Side-chain swaps in a minibinder against a Providencia helix-turn-helix transcriptional regulator

The target, a helix-turn-helix transcriptional regulator from Providencia: MLEKEIIKKEITQRNKNLGEYIKIIRVKNKISTHEMAINLDITESHYIEYEHGGTSIYADHLITISKIFNININVFLNVYMKN

The starting design, an 89-residue minibinder: SKAVRKLRKIISIFANTLISYIKKNGDKGLIKYFLDNMVYFGNHPDPLIRQQAAKSLRKAMRIVPSLRKSIQKIIASLEKKYGPIPDND

This is the structural model for those sequences.
């Protein structure tokens, strides 16, 4: 029980770390959340949830983000894996 | 179609990368991330995408035996919903 709650908190923090990294890059590249949502073919609300770490970013969306910013997907995965 | 083939390749590359990390370090966060994605694609409307997700799940089970019970449960649930999912391309 306690182990599952600790894992859930860690997963939430990892989603937040990845989302914040993507947000920093997006802002640096002067791309709006609306434009990102269009590029991923999702709602803007859904995209904003990704940046805030509210849900896991699915592989097809993560690969599209990787291509938009020309950043290897392993960079994103390494950010996700950091504590 | 071409779009379906591309997505299958994305799932394969993503899964193989995560399986490799999980094998090396047993990271439970990566295990959850991997399984969440495979369940997502295992519920895809296109049966070829569901097949790719199941293929990646079966590969993970072979490479990381400790995931066997969790993965068998997921595959059984998907096959109950969609019927038997082939193991080959």
């Amino acid at each position: 029980m306690l182990e599952k709650e600790i894992i859930k908190k860690e997963i939430t923090q990892r989603n937040k770390n990845l989302g914040e990294y993507i947000k920093i890059i997006r802002v640096k590249n002067k791309i709006s959340t609306h434009e990102m949502a269009i590029n991923l073919d999702i709602t803007e609300s859904h995209y904003i949830e990704y940046e805030h770490g509210g849900t896991s970013i699915y592989a097809d969306h993560l690969i599209t983000i990787s291509k938009i910013f020309n950043i290897n997907i392993n960079v994103f995965l390494n950010v996700y894996m950091k504590n | 179609s071409k779009a379906v083939r591309k997505l299958r390749k994305i799932i394969s590359i993503f899964a193989n990368t995560l399986i490799s990390y999980i094998k090396k370090n047993g990271d439970k966060g990566l295990i959850k991330y991997f399984l969440d994605n495979m369940v997502y694609f295992g519920n895809h409307p296109d049966p070829l995408i569901r097949q790719q997700a199941a293929k990646s799940l079966r590969k993970a089970m072979r490479i990381v035996p400790s995931l066997r019970k969790s993965i068998q449960k997921i595959i059984a649930s998907l096959e109950k919903k969609y019927g038997p999912i082939p193991d080959n391309d």

The site is largely helical. The binder's first helix lies against the target's hydrophobic A59, I63, L77 and M81. Its second helix runs from target I7, I11 and Y80 across the S56–Y58 loop to A59 and D60, where the backbone offers hydrogen-bonding partners. All structures and binding effects described here come from prediction, not measurement. Each mutant is built on and compared with the current lead, the best design up to that point.

1. The first swap is L18A, at a leucine in binder helix 1 that rests against target L77. As a result, predicted affinity increases greatly, and this mutant becomes the current lead. The alanine only grazes L77, but binder I10 now reaches target D60, and binder T17 reaches target I73 and N74. The leucine may have been propping the helix away from the surface, so that a smaller residue lets its neighbours settle in.

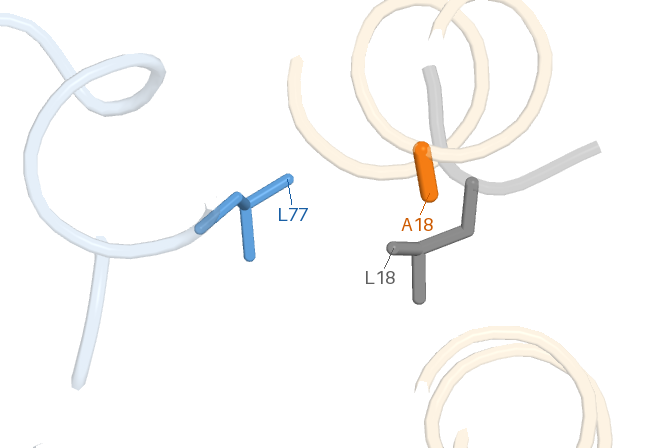
L18A beside target L77, with the old side chain in gray, the new one in orange and the target in blue. In every panel, a dashed line is a polar contact in that particular model; a bond that most other predictions lack is treated as absent in the text.

2. I10Y/T17L/D27E alters three binder residues: I10 touches target D60 and I63, T17 touches target I73, N74 and L77, and D27 makes a salt bridge with target R14 while contacting M81. Carrying these swaps, the binder is predicted to be weaker than the current lead, which stays. The pose shifts, putting Y10 on target I63 and I73 and L17 on target L77 and M81, while binder Y21 loses target N74, L77 and N78. E27 keeps the salt bridge but lies near target E10. Either added bulk or charge repulsion could be responsible.

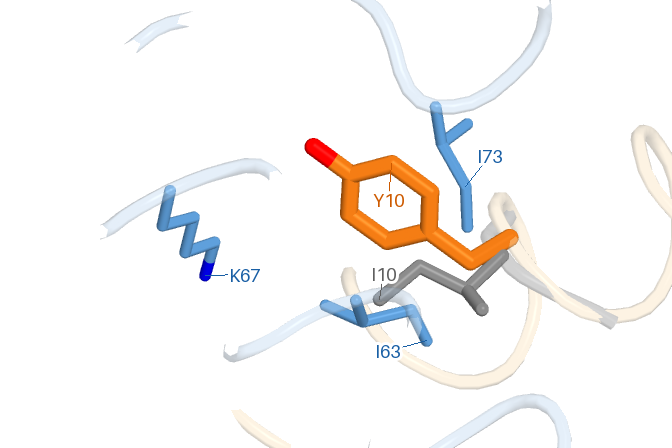
I10Y with target I63, K67 and I73, the old binder laid onto the new pose.

3. N37L replaces an asparagine in binder helix 2 that sits against target A59 and hydrogen-bonds to its backbone. Following the swap, the modelled complex is far less stable, and N37 is kept. No reliable pose emerges. Leucine is similar in size but has no polar group on its side chain, so the lost hydrogen bond is a likely cause.

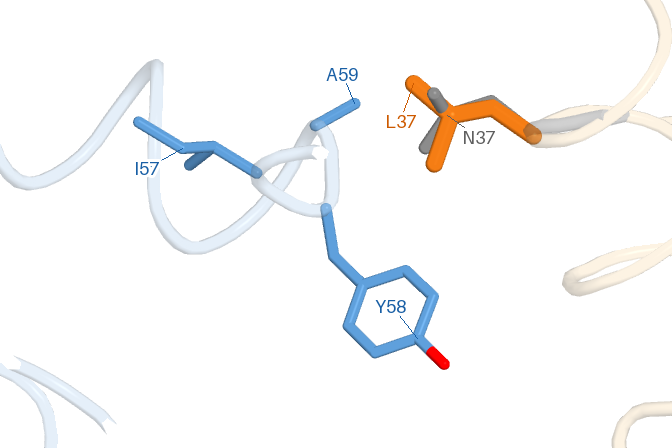
N37L laid onto the earlier design's pose, with target I57, Y58 and A59.

4. N37H puts histidine at the same contact with the backbone of target A59. Against the current lead, it is predicted to be far worse and is dropped. Again the binder cannot be placed with confidence. Histidine can form hydrogen bonds, which suggests that polarity alone is not enough: a backbone partner has little freedom to move and may require asparagine's particular reach and shape.

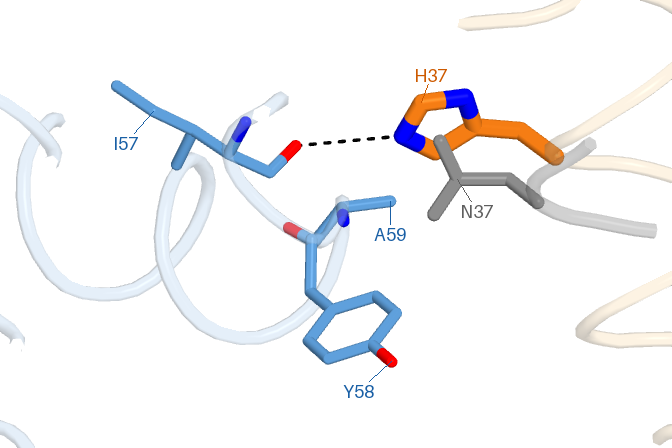
N37H with target I57, Y58 and A59.

5. L30M changes a leucine in binder helix 2 that leans on target M81. Computed affinity falls sharply as a result, so leucine stays. The methionine touches both L77 and M81 on the target, and binder K28 gains a salt bridge with target E3. However, binder T17 loses target I73 and N74, binder Y21 also loses N74, and binder K6 approaches the like-charged target K67. The longer side chain may disturb how helix 1 sits.

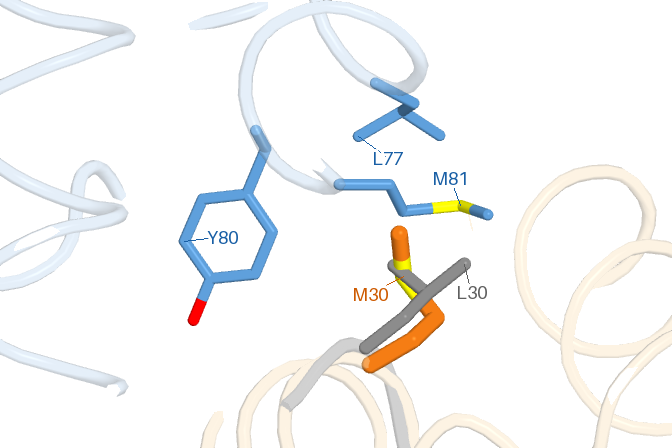
L30M with target L77, Y80 and M81.

6. Next comes I10F/K32R/Y33F. Binder I10 contacts target D60 and I63, K32 contacts target I11, and Y33 lies against target S56, I57 and Y80, hydrogen-bonding to the I57 backbone. This mutant is expected to bind far more weakly than the current lead and is set aside. It has no dependable pose. Removing the tyrosine hydroxyl plausibly costs a backbone bond, but that effect cannot be separated from the other two swaps.

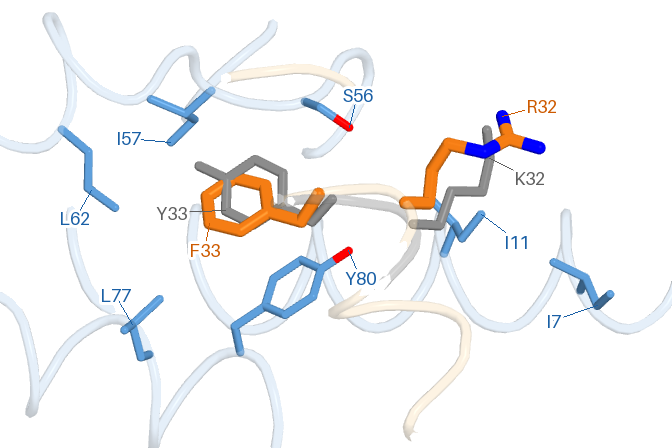
Y33F and K32R with target I7, I11, S56, I57, L62, L77 and Y80.

7. F14L exchanges the ring in binder helix 1 that covers target A59 for a branched side chain. After the swap, the complex is predicted to be far less stable, and the current lead stands. The binder's placement becomes uncertain. Both residues are hydrophobic, but leucine may be too small to fill the space over a target residue as short as alanine.

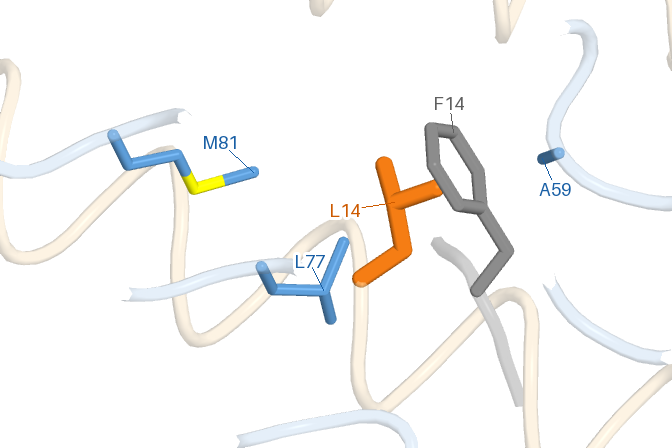
F14L with target A59, L77 and M81.

8. In A18M/N25W/Y33T, binder A18 and N25 start out just brushing target L77 and M81, respectively, while Y33 holds target S56, I57 and Y80. The prediction is far worse than for the current lead, and none of the swaps is kept. M18 meets target M81, which W25 hardly reaches. T33 hydrogen-bonds to target Y80 but gives up the I57 backbone. The contacts that binder I10 and T17 gained with L18A also disappear, so renewed bulk at 18 and the lost tyrosine are both suspects.

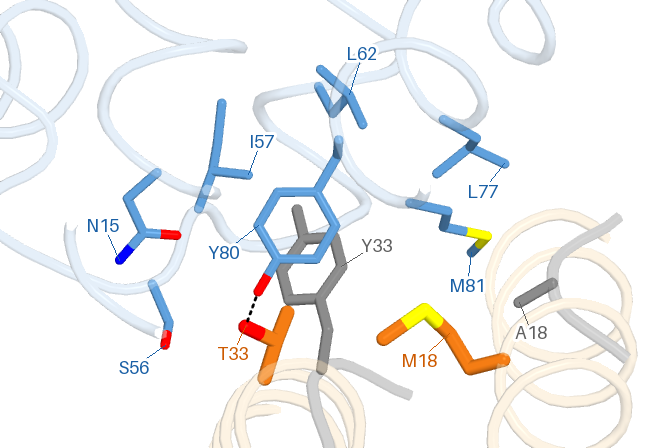
Y33T and A18M with target N15, S56, I57, L62, L77, Y80 and M81.

9. F41D puts a short acidic residue in place of a ring in binder helix 2 that rests on target A59 and D60. Predicted affinity roughly holds, and the current lead is unchanged. The aspartate makes no lasting target contact, while binder F14 picks up target I63. The phenylalanine apparently contributes little, or the new contact offsets its loss.

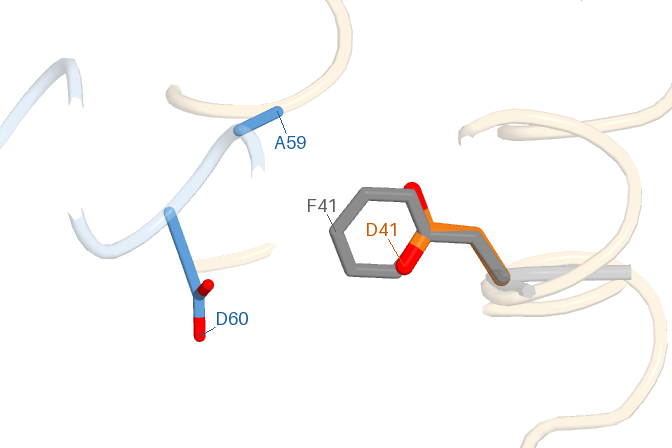
F41D with target A59 and D60.

10. F41Y adds a hydroxyl to that same ring over target A59 and D60. Carrying it, the binder is predicted to be stronger and becomes the current lead. The tyrosine still rests on A59 and now hydrogen-bonds to the backbone of A59 and D60 and to the D60 side chain, although binder N37 loses its packing against A59. These bonds probably explain the gain, with the ring holding the hydroxyl at a distance aspartate could not span.

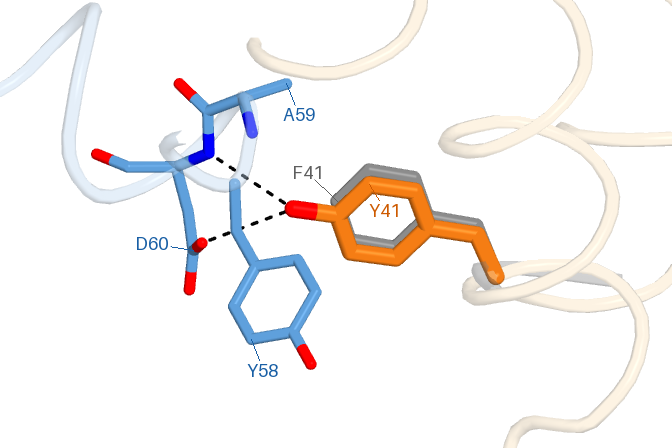
F41Y with target Y58, A59 and D60.

11. A18I enlarges the binder alanine that skims target L77. Following this swap, the modelled complex is less stable, so alanine remains. The isoleucine makes fuller contact with L77, and binder L30 gains target Y80, so the contacts alone do not explain the decline. As with the original leucine, a larger residue may fit here only at the cost of some strain.

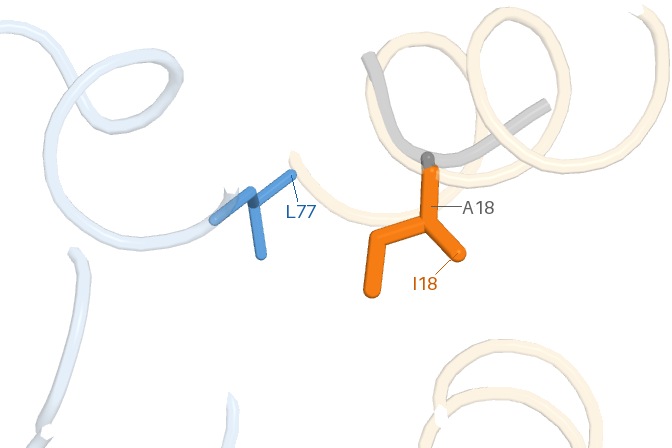
A18I beside target L77.

12. F14L is now tried with Y41 in place, again replacing the binder ring over target A59. Relative to the current lead, the computed result is far worse, and F14 is retained. This time there is a pose, with leucine still on A59, but binder I10, T17 and Y21 lose target D60, I73 and N74, respectively. The ring seems to help seat the whole of helix 1.

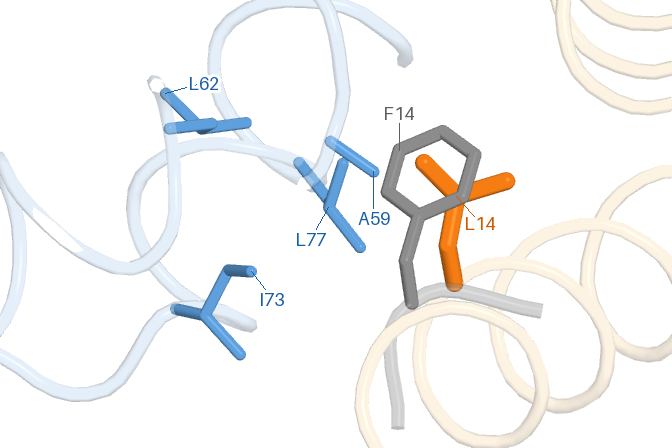
F14L with target A59, L62, I73 and L77.

13. F14E/L30F/Y40F changes binder residues that touch target A59, M81 and Y58, in that order. As a result, predicted affinity drops steeply, and the mutant is discarded. The binder adopts a different pose: E14 meets target Y58 and bonds to the A59 backbone, F30 lies on target A59, I73 and L77, and F40 moves to target I11. A charge at a hydrophobic position could drive this rearrangement, though no single swap can be blamed.

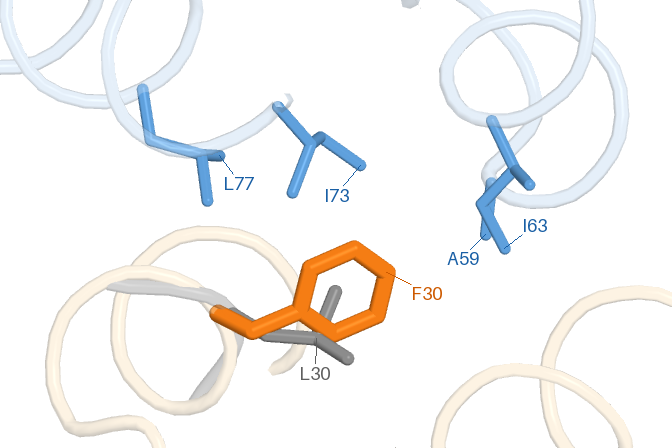
L30F with target A59, I63, I73 and L77, the old binder laid onto the new pose.

14. Y82F removes a hydroxyl in binder helix 4, at a residue with no persistent target contact. The mutant is expected to bind about as well as the current lead, which stays. The phenylalanine also makes no lasting contact, so the position probably lies too far from the interface for this small change to matter.

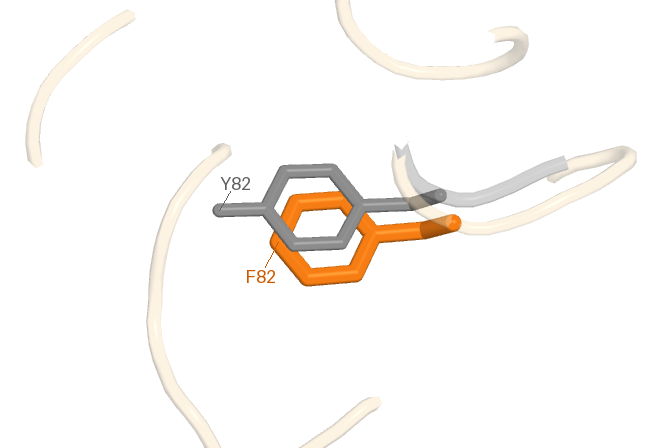
Y82F, with no target residue near enough to be drawn.

15. T17A/Y21L/G29W involves both of the binder's interface helices. T17 touches target I73, N74 and L77. Y21 touches target N74, L77, N78 and M81 and hydrogen-bonds to N78, while G29 scarcely reaches target R14 and Y80. Following these swaps, the complex is predicted to be more stable, and the mutant becomes the current lead. W29 spreads across target I7, E10, I11 and R14, L21 keeps target L77 and M81, and A17 makes only light contact. Binder F14, K32 and Y33 gain target I63, I7 and L62, respectively, while Y33 loses target S56 and binder D27 loses its salt bridge. The surface buried by tryptophan may outweigh the lost polar contacts, or the smaller residues may ease helix 1 into place. None of the three is tested alone.

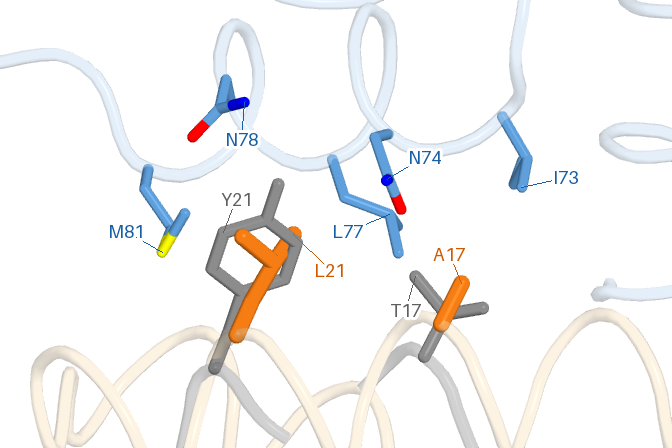
Y21L and T17A with target I73, N74, L77, N78 and M81.

16. F14Y adds a hydroxyl to the binder ring that now lies on target A59 and I63. Compared with the current lead, it is predicted to be about equivalent and is not carried forward. The tyrosine keeps both contacts. Together with the leucine results, this suggests that the aromatic ring is what counts, and the hydroxyl is merely tolerated.

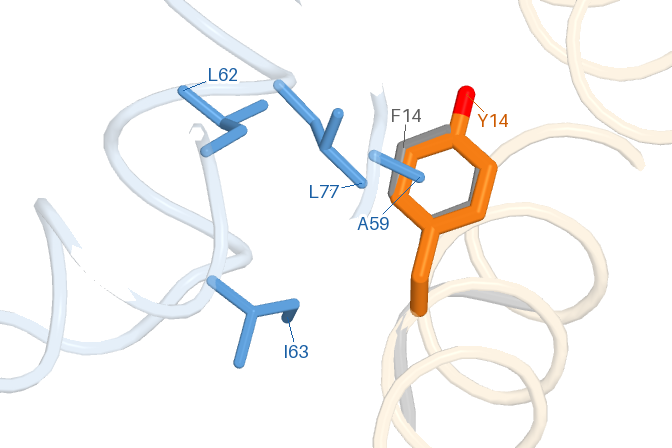
F14Y with target A59, L62, I63 and L77.

17. A18W places tryptophan where the binder's alanine lightly brushes target L77. Computed affinity decreases as a result, and the current lead stays. The tryptophan also only skims L77, so the contacts offer no clear explanation. The outcome does fit the preference for a small residue suggested by leucine and isoleucine at this position.

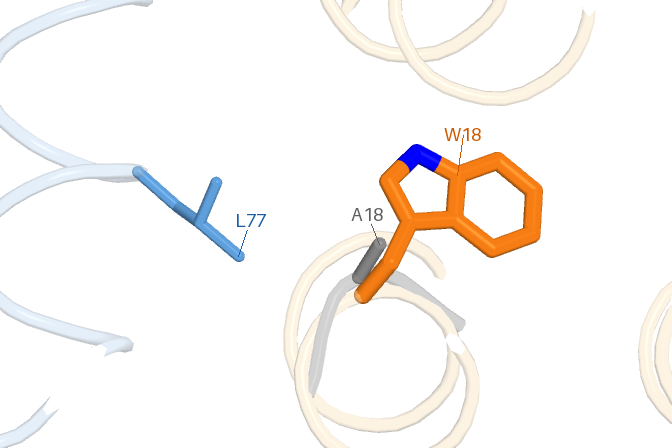
A18W beside target L77.

The best design overall is mutant 15, which carries T17A/L18A/Y21L/G29W/F41Y and is predicted to bind far better than the start.

Its sequence: SKAVRKLRKIISIFANAAISLIKKNGDKWLIKYFLDNMVYYGNHPDPLIRQQAAKSLRKAMRIVPSLRKSIQKIIASLEKKYGPIPDND

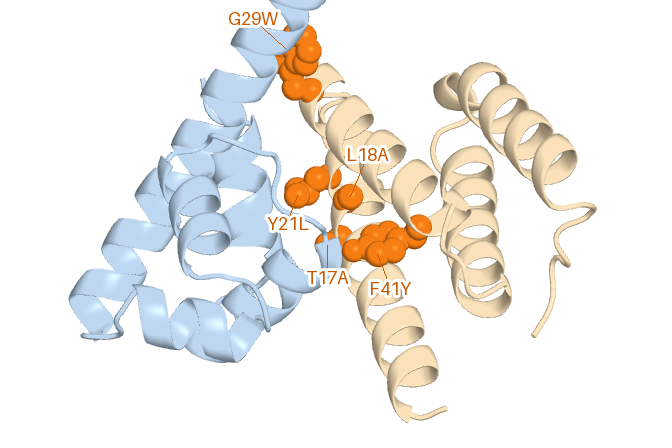
The whole final complex, with the target in pale blue, the binder in pale orange and the side chains that differ from the start as orange spheres.

Against this target, the predictions favor a binder whose second helix hydrogen-bonds to the backbone in and just after the target's loop. Binder Y33 bonds to target I57, N37 to target A59, and Y41 to target A59 and D60. Single swaps support asparagine at 37 and tyrosine at 41, whereas the case for tyrosine at 33 rests on combined swaps.

Around those bonds, the predictions favor hydrophobic side chains of suitable size: an aromatic ring at binder position 14 over target A59 and I63, leucine at 30 against target L77 and M81, and a small alanine at 18. Tryptophan at 29, covering the target helix from I7 to R14, is favored as a set with alanine at 17 and leucine at 21. Binder L7, I10 and I13 extend the interface over target D60 and I63, and binder Y40 covers target Y58.

The binder changes to avoid, on these predictions, are bulk at 18, loss of the ring at 14, methionine at 30, and leucine or histidine at 37. Even a conservative swap that adds a local contact can lower predicted affinity, so each is best judged by what happens across the whole interface.